Interviewer: The starting design is a 63-residue minibinder against a RidA family protein.

Target: MRQNIGGTSKWESVVGYSRAVRLGQQVFVAGTTATVEGEVVHVGDAAQQTRVILDIIGAALAQAGATLNDVVRTRIYVTDISRWEEVGRVHGEVFGEVRPATSMVQVAALIDPRLLVEIEADAVVPEQR

Starting binder: SIIEEIIRKAEKLDGFPVDSYKALFVRLANGDHRLFVVATFEDGKQTLWVADSNGEISLFVSN

Backbone model:
């Protein structure tokens, strides 16, 4: 059974994407940035942008019947890899026990130049929750 | 309680009573926690809320 979970972006219907998709026990959370109600928050602050991103991901997971502790994979896209430690420490504050399979890579740009970090996450719910 | 405060905020924002809700407590690796609340209205609309360890409440998703 498939469940598409919508967010608040007007671009979801235009581009054709969901905030998250659950298919059986698997949940796929779309690339998430530090954008709240259409505004980039914590401009210039990679650590705080990462914190907000993980909270948004956590909320999307909750809507799908999952939690941050069900996350098995994260992919982290940054605009400046030299700042990896700022992002990685926050990721570790959340996932230090769960320890998902993770990659972090630098990209040329994110959709808004004020965004320093984008994260996507996959979760697997161990039982039918 | 925090859940009651979140429900009041959801009802004020939407203008209608919340029909049901789900609350998920998540402990983070650093010892902090998050309380995620999904408030569902009679028409199936949902609002998503997060409260941090300090009780600070944020709305992240409304559909």
């Amino acid at each position: 059974m498939r469940q598409n979970i919508g967010g608040t972006s007007k671009w979801e219907s235009v581009v054709g994407y969901s905030r998250a998709v659950r298919l059986g026990q698997q949940v796929f959370v779309a690339g998430t940035t530090a954008t709240v109600e259409g505004e980039v928050v914590h401009v210039g602050d990679a650590a705080q942008q990462t914190r907000v991103i993980l909270d948004i991901i956590g909320a999307a997971l909750a809507q799908a019947g999952a939690t941050l502790n069900d996350v098995v994979r994260t992919r982290i896209y940054v605009t400046d890899i030299s700042r990896w430690e700022e992002v990685g420490r926050v990721h570790g504050e959340v996932f230090g026990e769960v320890r998902p399979a993770t990659s972090m890579v630098q990209v040329a740009a994110l959709i808004d130049p004020r965004l320093l970090v984008e994260i996507e996450a996959d979760a697997v719910v161990p039982e039918q929750r | 309680s925090i859940i009651e405060e979140i429900i009041r905020k959801a009802e004020k924002l939407d203008g209608f009573p919340v029909d049901s809700y789900k609350a998920l407590f998540v402990r983070l690796a650093n010892g902090d926690h998050r309380l995620f609340v999904v408030a569902t209205f009679e028409d199936g609309k949902q609002t998503l809320w997060v409260a941090d360890s300090n009780g600070e409440i944020s709305l992240f998703v409304s559909n």

How does it sit?

Designer: It lays a sheet of four strands across a target helix bearing Asp55, Ala59, Ala62 and Gln63, while a binder loop makes backbone hydrogen bonds to target Glu93 and Val94. All structures and binding outcomes here are computed predictions, not laboratory measurements. Each variant is built on, and compared with, the best design so far, called the template.

Interviewer: What does p.Val61Leu do?

Designer: Val61, on the binder's fourth strand, rests against target Gly7. The variant is predicted to bind far more tightly and becomes the template. Leucine reaches target Ile56, and neighbouring contacts shift: binder Leu59 meets target Val36 and Asp55, while binder Phe60 leaves Asp55 and Ile56. Binder Lys22 also gains a hydrogen bond. The longer side chain probably seats the strand better against the helix.

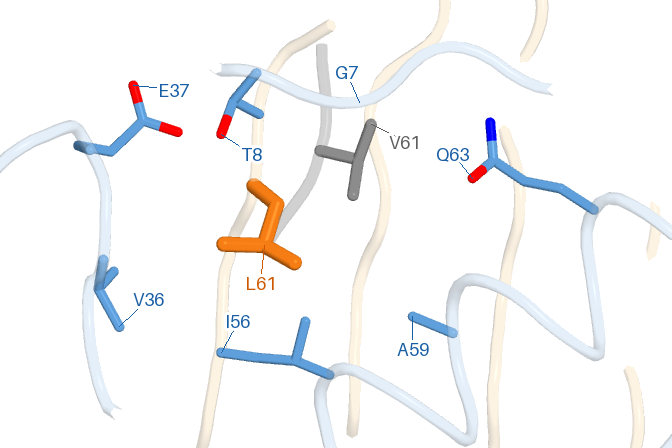
The change p.Val61Leu near target Gly7, Ile56 and Ala59, with the old side chain gray, the new one orange and target residues blue. Each close-up shows one of several predicted models, with close polar atoms joined by dashes; the discussion ignores those that don't recur across predictions.

Interviewer: How about p.Val50His + p.Ser62Tyr?

Designer: Binder Val50, on the third strand, touches target Asp55, and binder Ser62, on the fourth, has a backbone hydrogen bond with target Glu37. Predicted binding is far worse. No reliable placement emerges, so there are no new contacts to read. Both replacements are bulkier and may crowd the interface, but their effects cannot be separated.

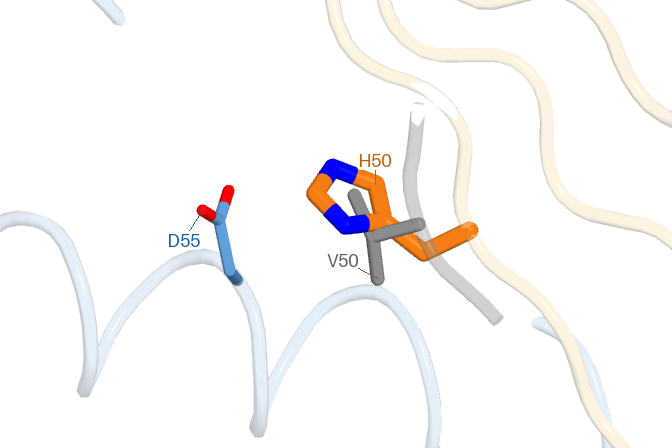
The change p.Val50His beside target Asp55.

Interviewer: And p.Leu28Ser?

Designer: Leu28, on the binder's first strand, lies against target Val94. With serine, the design is predicted to bind more weakly. It only grazes target Glu93 and Val94, and binder Ala29 loses its backbone hydrogen bond to Val94. Leucine's hydrophobic contact may help hold the adjoining loop in place.

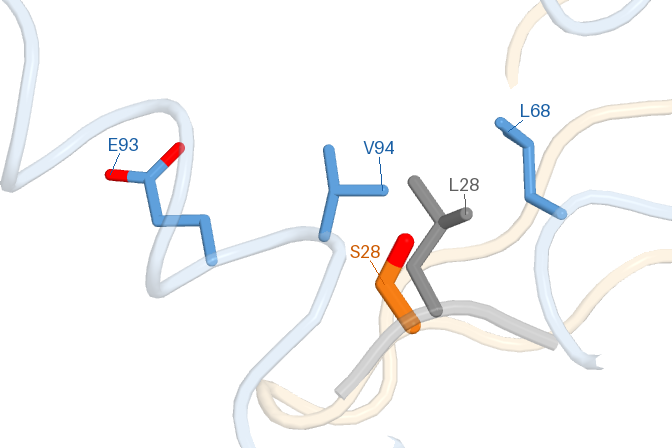
The change p.Leu28Ser with target Leu68, Glu93 and Val94.

Interviewer: What happens with p.Leu28Phe + p.Arg34Lys?

Designer: Leu28 has that contact with target Val94, and Arg34, on the binder's second strand, forms a salt bridge with target Asp55. This pair is predicted to bind far worse, and how it would dock is uncertain. The ring may fit poorly, or lysine may keep the charge without matching arginine's reach and geometry.

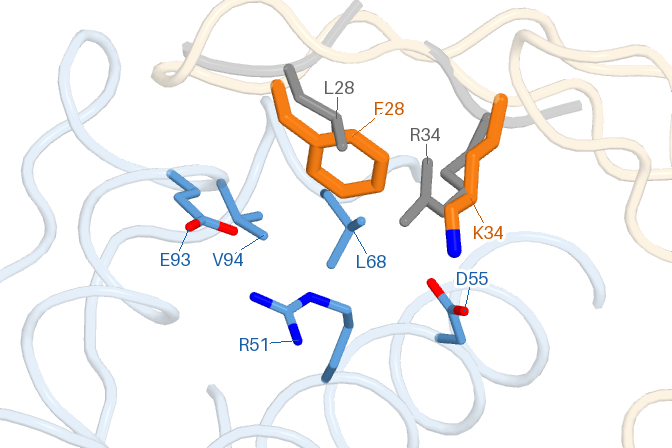
The changes p.Leu28Phe + p.Arg34Lys, laid onto the template's pose, near target Arg51, Asp55 and Val94.

Interviewer: What about p.Val50Tyr + p.Leu59Val?

Designer: Binder Val50 meets target Asp55, while Leu59, on the binder's fourth strand, touches target Val36, Asp55 and Ile56. The prediction is for much weaker binding, with no dependable bound arrangement. Both variants with a ring at position 50 fare badly, which suggests limited room, but each carries another change that could be responsible.

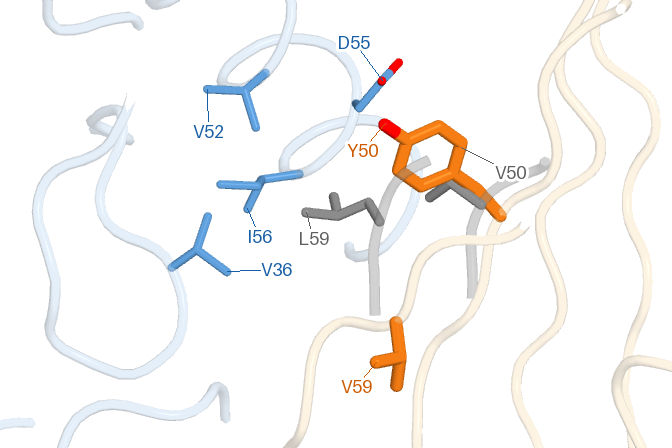
The changes p.Val50Tyr + p.Leu59Val, laid onto the template's pose, near target Val36, Asp55 and Ile56.

Interviewer: How does p.Asn30Arg + p.Gln46Asn fare?

Designer: Asn30, in the binder's loop, lies against target Glu93 and bonds to it backbone to backbone. Gln46, on the binder's third strand, hydrogen-bonds to target Gln63. The variant is predicted to bind far more weakly and has no convincing position on the target. Asparagine may fall short of Gln63, or arginine may disturb the loop's shape.

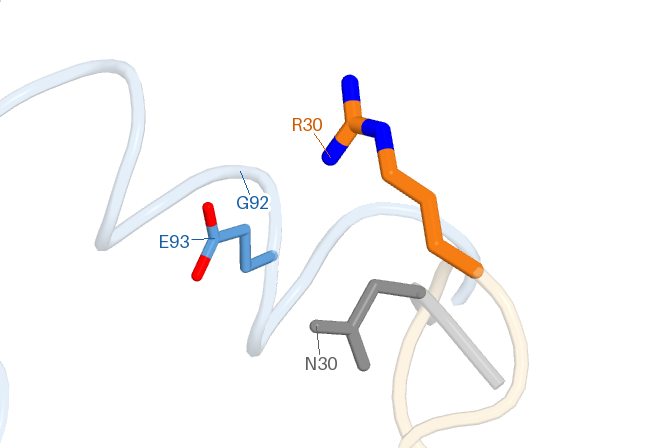
The change p.Asn30Arg beside target Gly92 and Glu93.

Interviewer: And p.Leu61Tyr?

Designer: The template's Leu61 contacts target Ile56. Tyrosine makes predicted binding far worse. It lies instead against target Gly7, Thr8 and Gln63, hydrogen-bonding to the last, while binder Val38, Val50 and Leu59 lose contacts. Since leucine outperforms both valine and tyrosine, this site seems to suit enough length to reach the helix without a large polar ring.

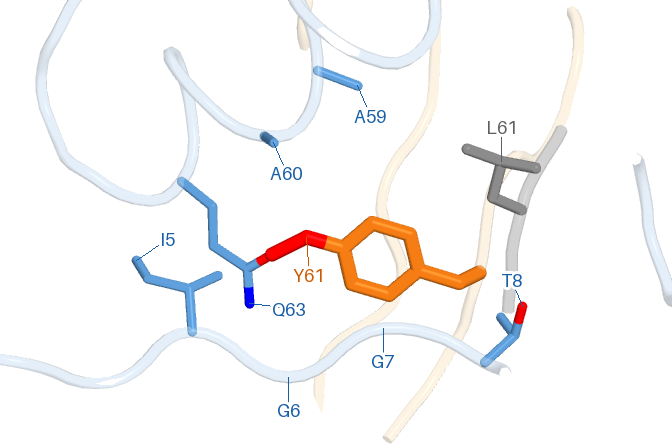
The change p.Leu61Tyr among target Gly7, Thr8 and Gln63.

Interviewer: What does p.Asn63Ser do?

Designer: Asn63, the binder's terminal residue, only brushes target Gly6, Gly7, Thr8 and Gln63. The serine variant is predicted to bind far worse and cannot be placed with confidence. Such faint contacts do not explain so large an effect.

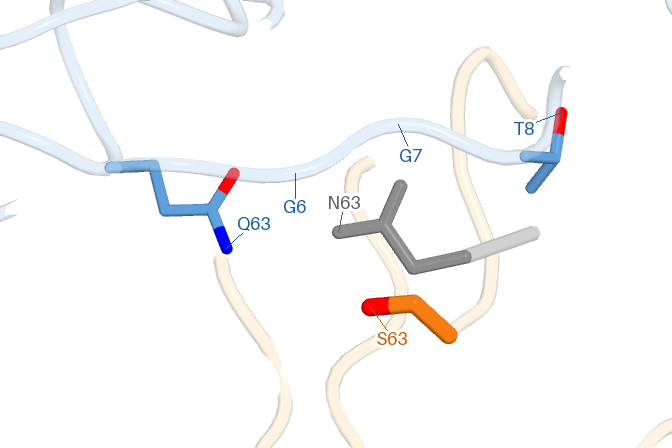
The change p.Asn63Ser near target Gly6, Gly7, Thr8 and Gln63.

Interviewer: How about p.Leu48Val?

Designer: Leu48, on the binder's third strand, sits over target Ala59 and Gln63. This variant is predicted to bind better, so it is the new template. Valine keeps both partners. Binder Arg34 and Phe60 gain contact with target Asp55, and binder Phe36 with target Ala62, though some other contacts go. A shorter side chain well suited to strands may let the sheet settle closer.

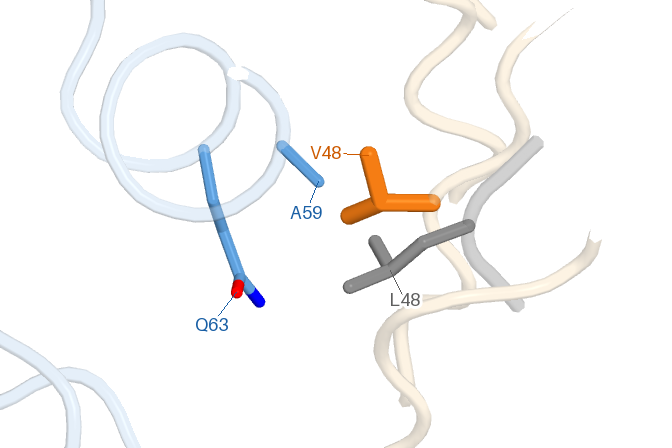
The change p.Leu48Val with target Ala59 and Gln63.

Interviewer: What comes of p.Arg27Asn + p.Phe36Met?

Designer: Binder Arg27, on the first strand, hardly reaches target Asn69, whereas binder Phe36, on the second, covers target Gly58, Ala59, Ala62 and Leu68. Weaker binding is predicted. Asparagine remains just as marginal, and methionine keeps only Gly58 and Ala62. Losing a flat ring over these small residues is the likelier cause, though the pair does not isolate it.

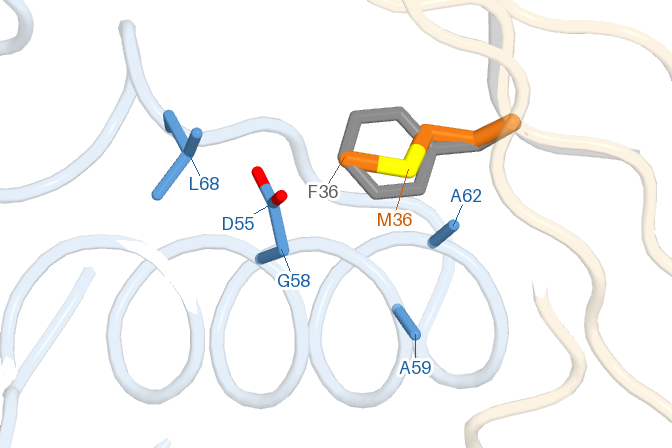
The change p.Phe36Met with target Gly58, Ala59, Ala62 and Leu68.

Interviewer: And p.Ile6Ala?

Designer: Ile6, in the binder's helix, has no consistent contact with the target. The variant is predicted to bind worse. Alanine makes no steady contact either, but binder Phe36 loses touch with target Leu68. Isoleucine may support the binding sheet from behind.

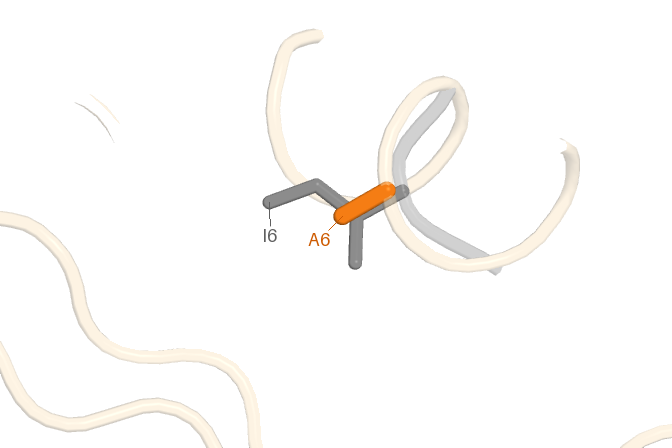
The change p.Ile6Ala, with no target residue close enough to draw.

Interviewer: What about p.Leu24Val + p.Phe60Leu?

Designer: Binder Leu24, on the first strand, touches target Ala62, and binder Phe60, on the fourth, now meets target Val52, Asp55, Ile56 and Ala59. The pair is predicted to bind more tightly, and both changes enter the template. Valine adds target Thr67, leucine keeps all but Val52, and binder Leu61 trades target Arg19 for Ile56. Smaller hydrophobic side chains may fit more snugly, but neither change can take sole credit.

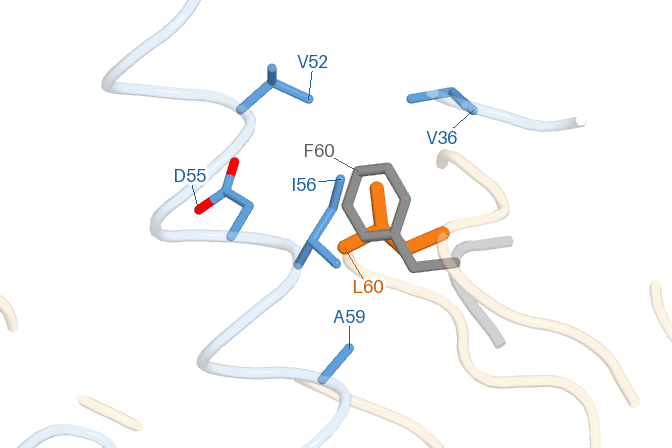
The change p.Phe60Leu with target Val52, Asp55, Ile56 and Ala59.

Interviewer: How does p.Lys22Leu fare?

Designer: Lys22, on the binder's first strand, hydrogen-bonds to the backbone of target Ala62. Binding is predicted to weaken. Leucine's side chain cannot donate that bond and merely skims target Ala62 and Gln63. Binder Val24, Val26 and Arg34 also lose contacts, and new bonds from binder Ser62 to target Glu37 apparently do not compensate.

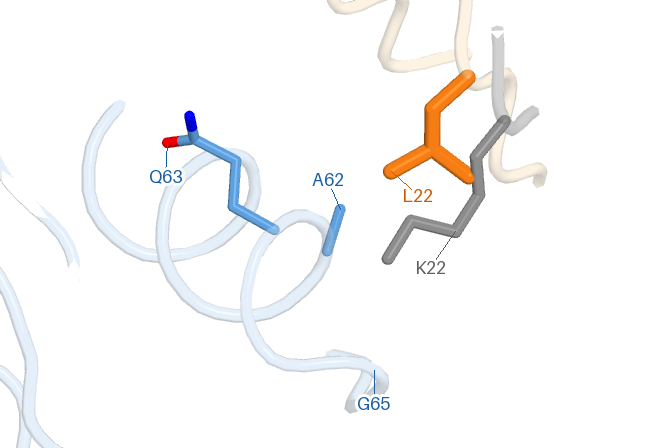
The change p.Lys22Leu near target Ala62, Gln63 and Gly65.

Interviewer: What happens with p.Ala29Thr?

Designer: In the binder's loop, Ala29 pairs its backbone with target Glu93 and Val94 and nestles against target Gly96 and Glu97. The threonine version is predicted to bind worse. It gains hydrogen bonds to the backbone of Gly96 and Glu97 but loses the one to Val94. Its branched side chain probably disturbs the close backbone pairing.

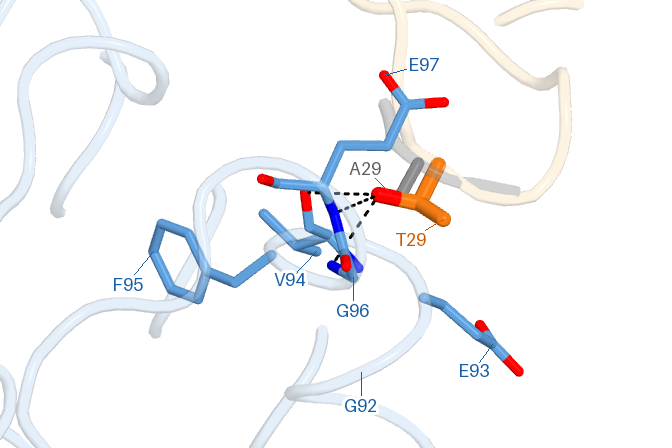
The change p.Ala29Thr with target Glu93, Val94, Gly96 and Glu97.

Interviewer: And p.Val26Met?

Designer: Val26, on the binder's first strand, rests on target Leu68. Methionine gives weaker predicted binding, despite spreading across target Thr67, Leu68 and Asn69. The contacts alone do not explain this. Perhaps a flexible side chain costs more to fix in place than compact valine.

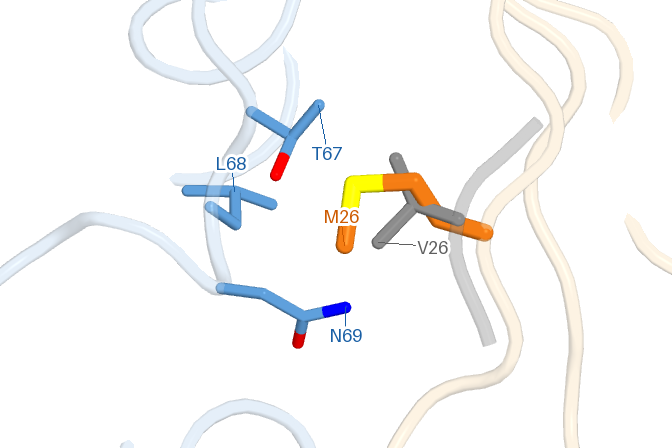
The change p.Val26Met beside target Thr67, Leu68 and Asn69.

Interviewer: What does p.Val24Tyr do?

Designer: Binder Val24 contacts target Ala62 and Thr67. The variant is predicted to bind about as well, and the template stays. Tyrosine keeps both partners and adds target Gly65, while binder Lys22 loses its hydrogen bond to Ala62. There seems to be room for a ring, with gain and loss roughly cancelling.

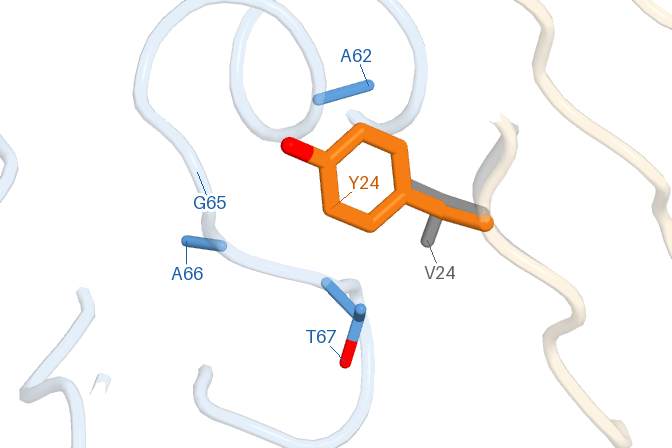
The change p.Val24Tyr with target Ala62, Gly65 and Thr67.

Interviewer: Which design comes out best overall?

Designer: The one carrying p.Leu24Val + p.Leu48Val + p.Phe60Leu + p.Val61Leu. It is predicted to bind far more tightly than the start, with a confidently modelled interface.

Final binder: SIIEEIIRKAEKLDGFPVDSYKAVFVRLANGDHRLFVVATFEDGKQTVWVADSNGEISLLLSN

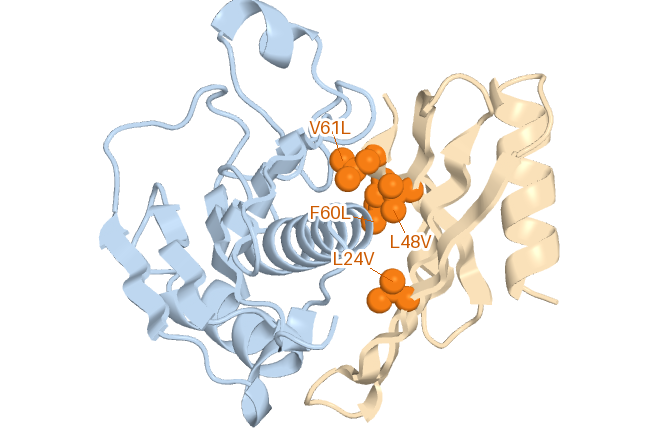
The whole final complex, with the target pale blue, the binder pale orange and side chains that differ from the start as orange spheres.

Interviewer: What does this target want from a binder?

Designer: The predictions favor a closely fitting hydrophobic sheet over the target helix from Asp55 to Gln63. On the binder, that means leucine at 61, valine at 48 and, on evidence from paired changes, phenylalanine at 36 and leucine at 60. Beside these, they favor binder Val26 against target Leu68, binder Leu28 against target Val94, and a small alanine at 29 for backbone pairing.

The favored design also keeps polar links from binder Lys22 to the target's Ala62 backbone, binder Arg34 to target Asp55, and binder Gln46 to target Gln63, though only Lys22 is changed alone. Binder Ile6 and Asn63 appear worth keeping despite little or no contact, while position 24 tolerates different sizes.

The predictions argue against tyrosine at 61, serine at 28, threonine at 29, methionine at 26 and possibly rings at 50. They favor preserving close packing and backbone hydrogen bonds over simply adding contacts.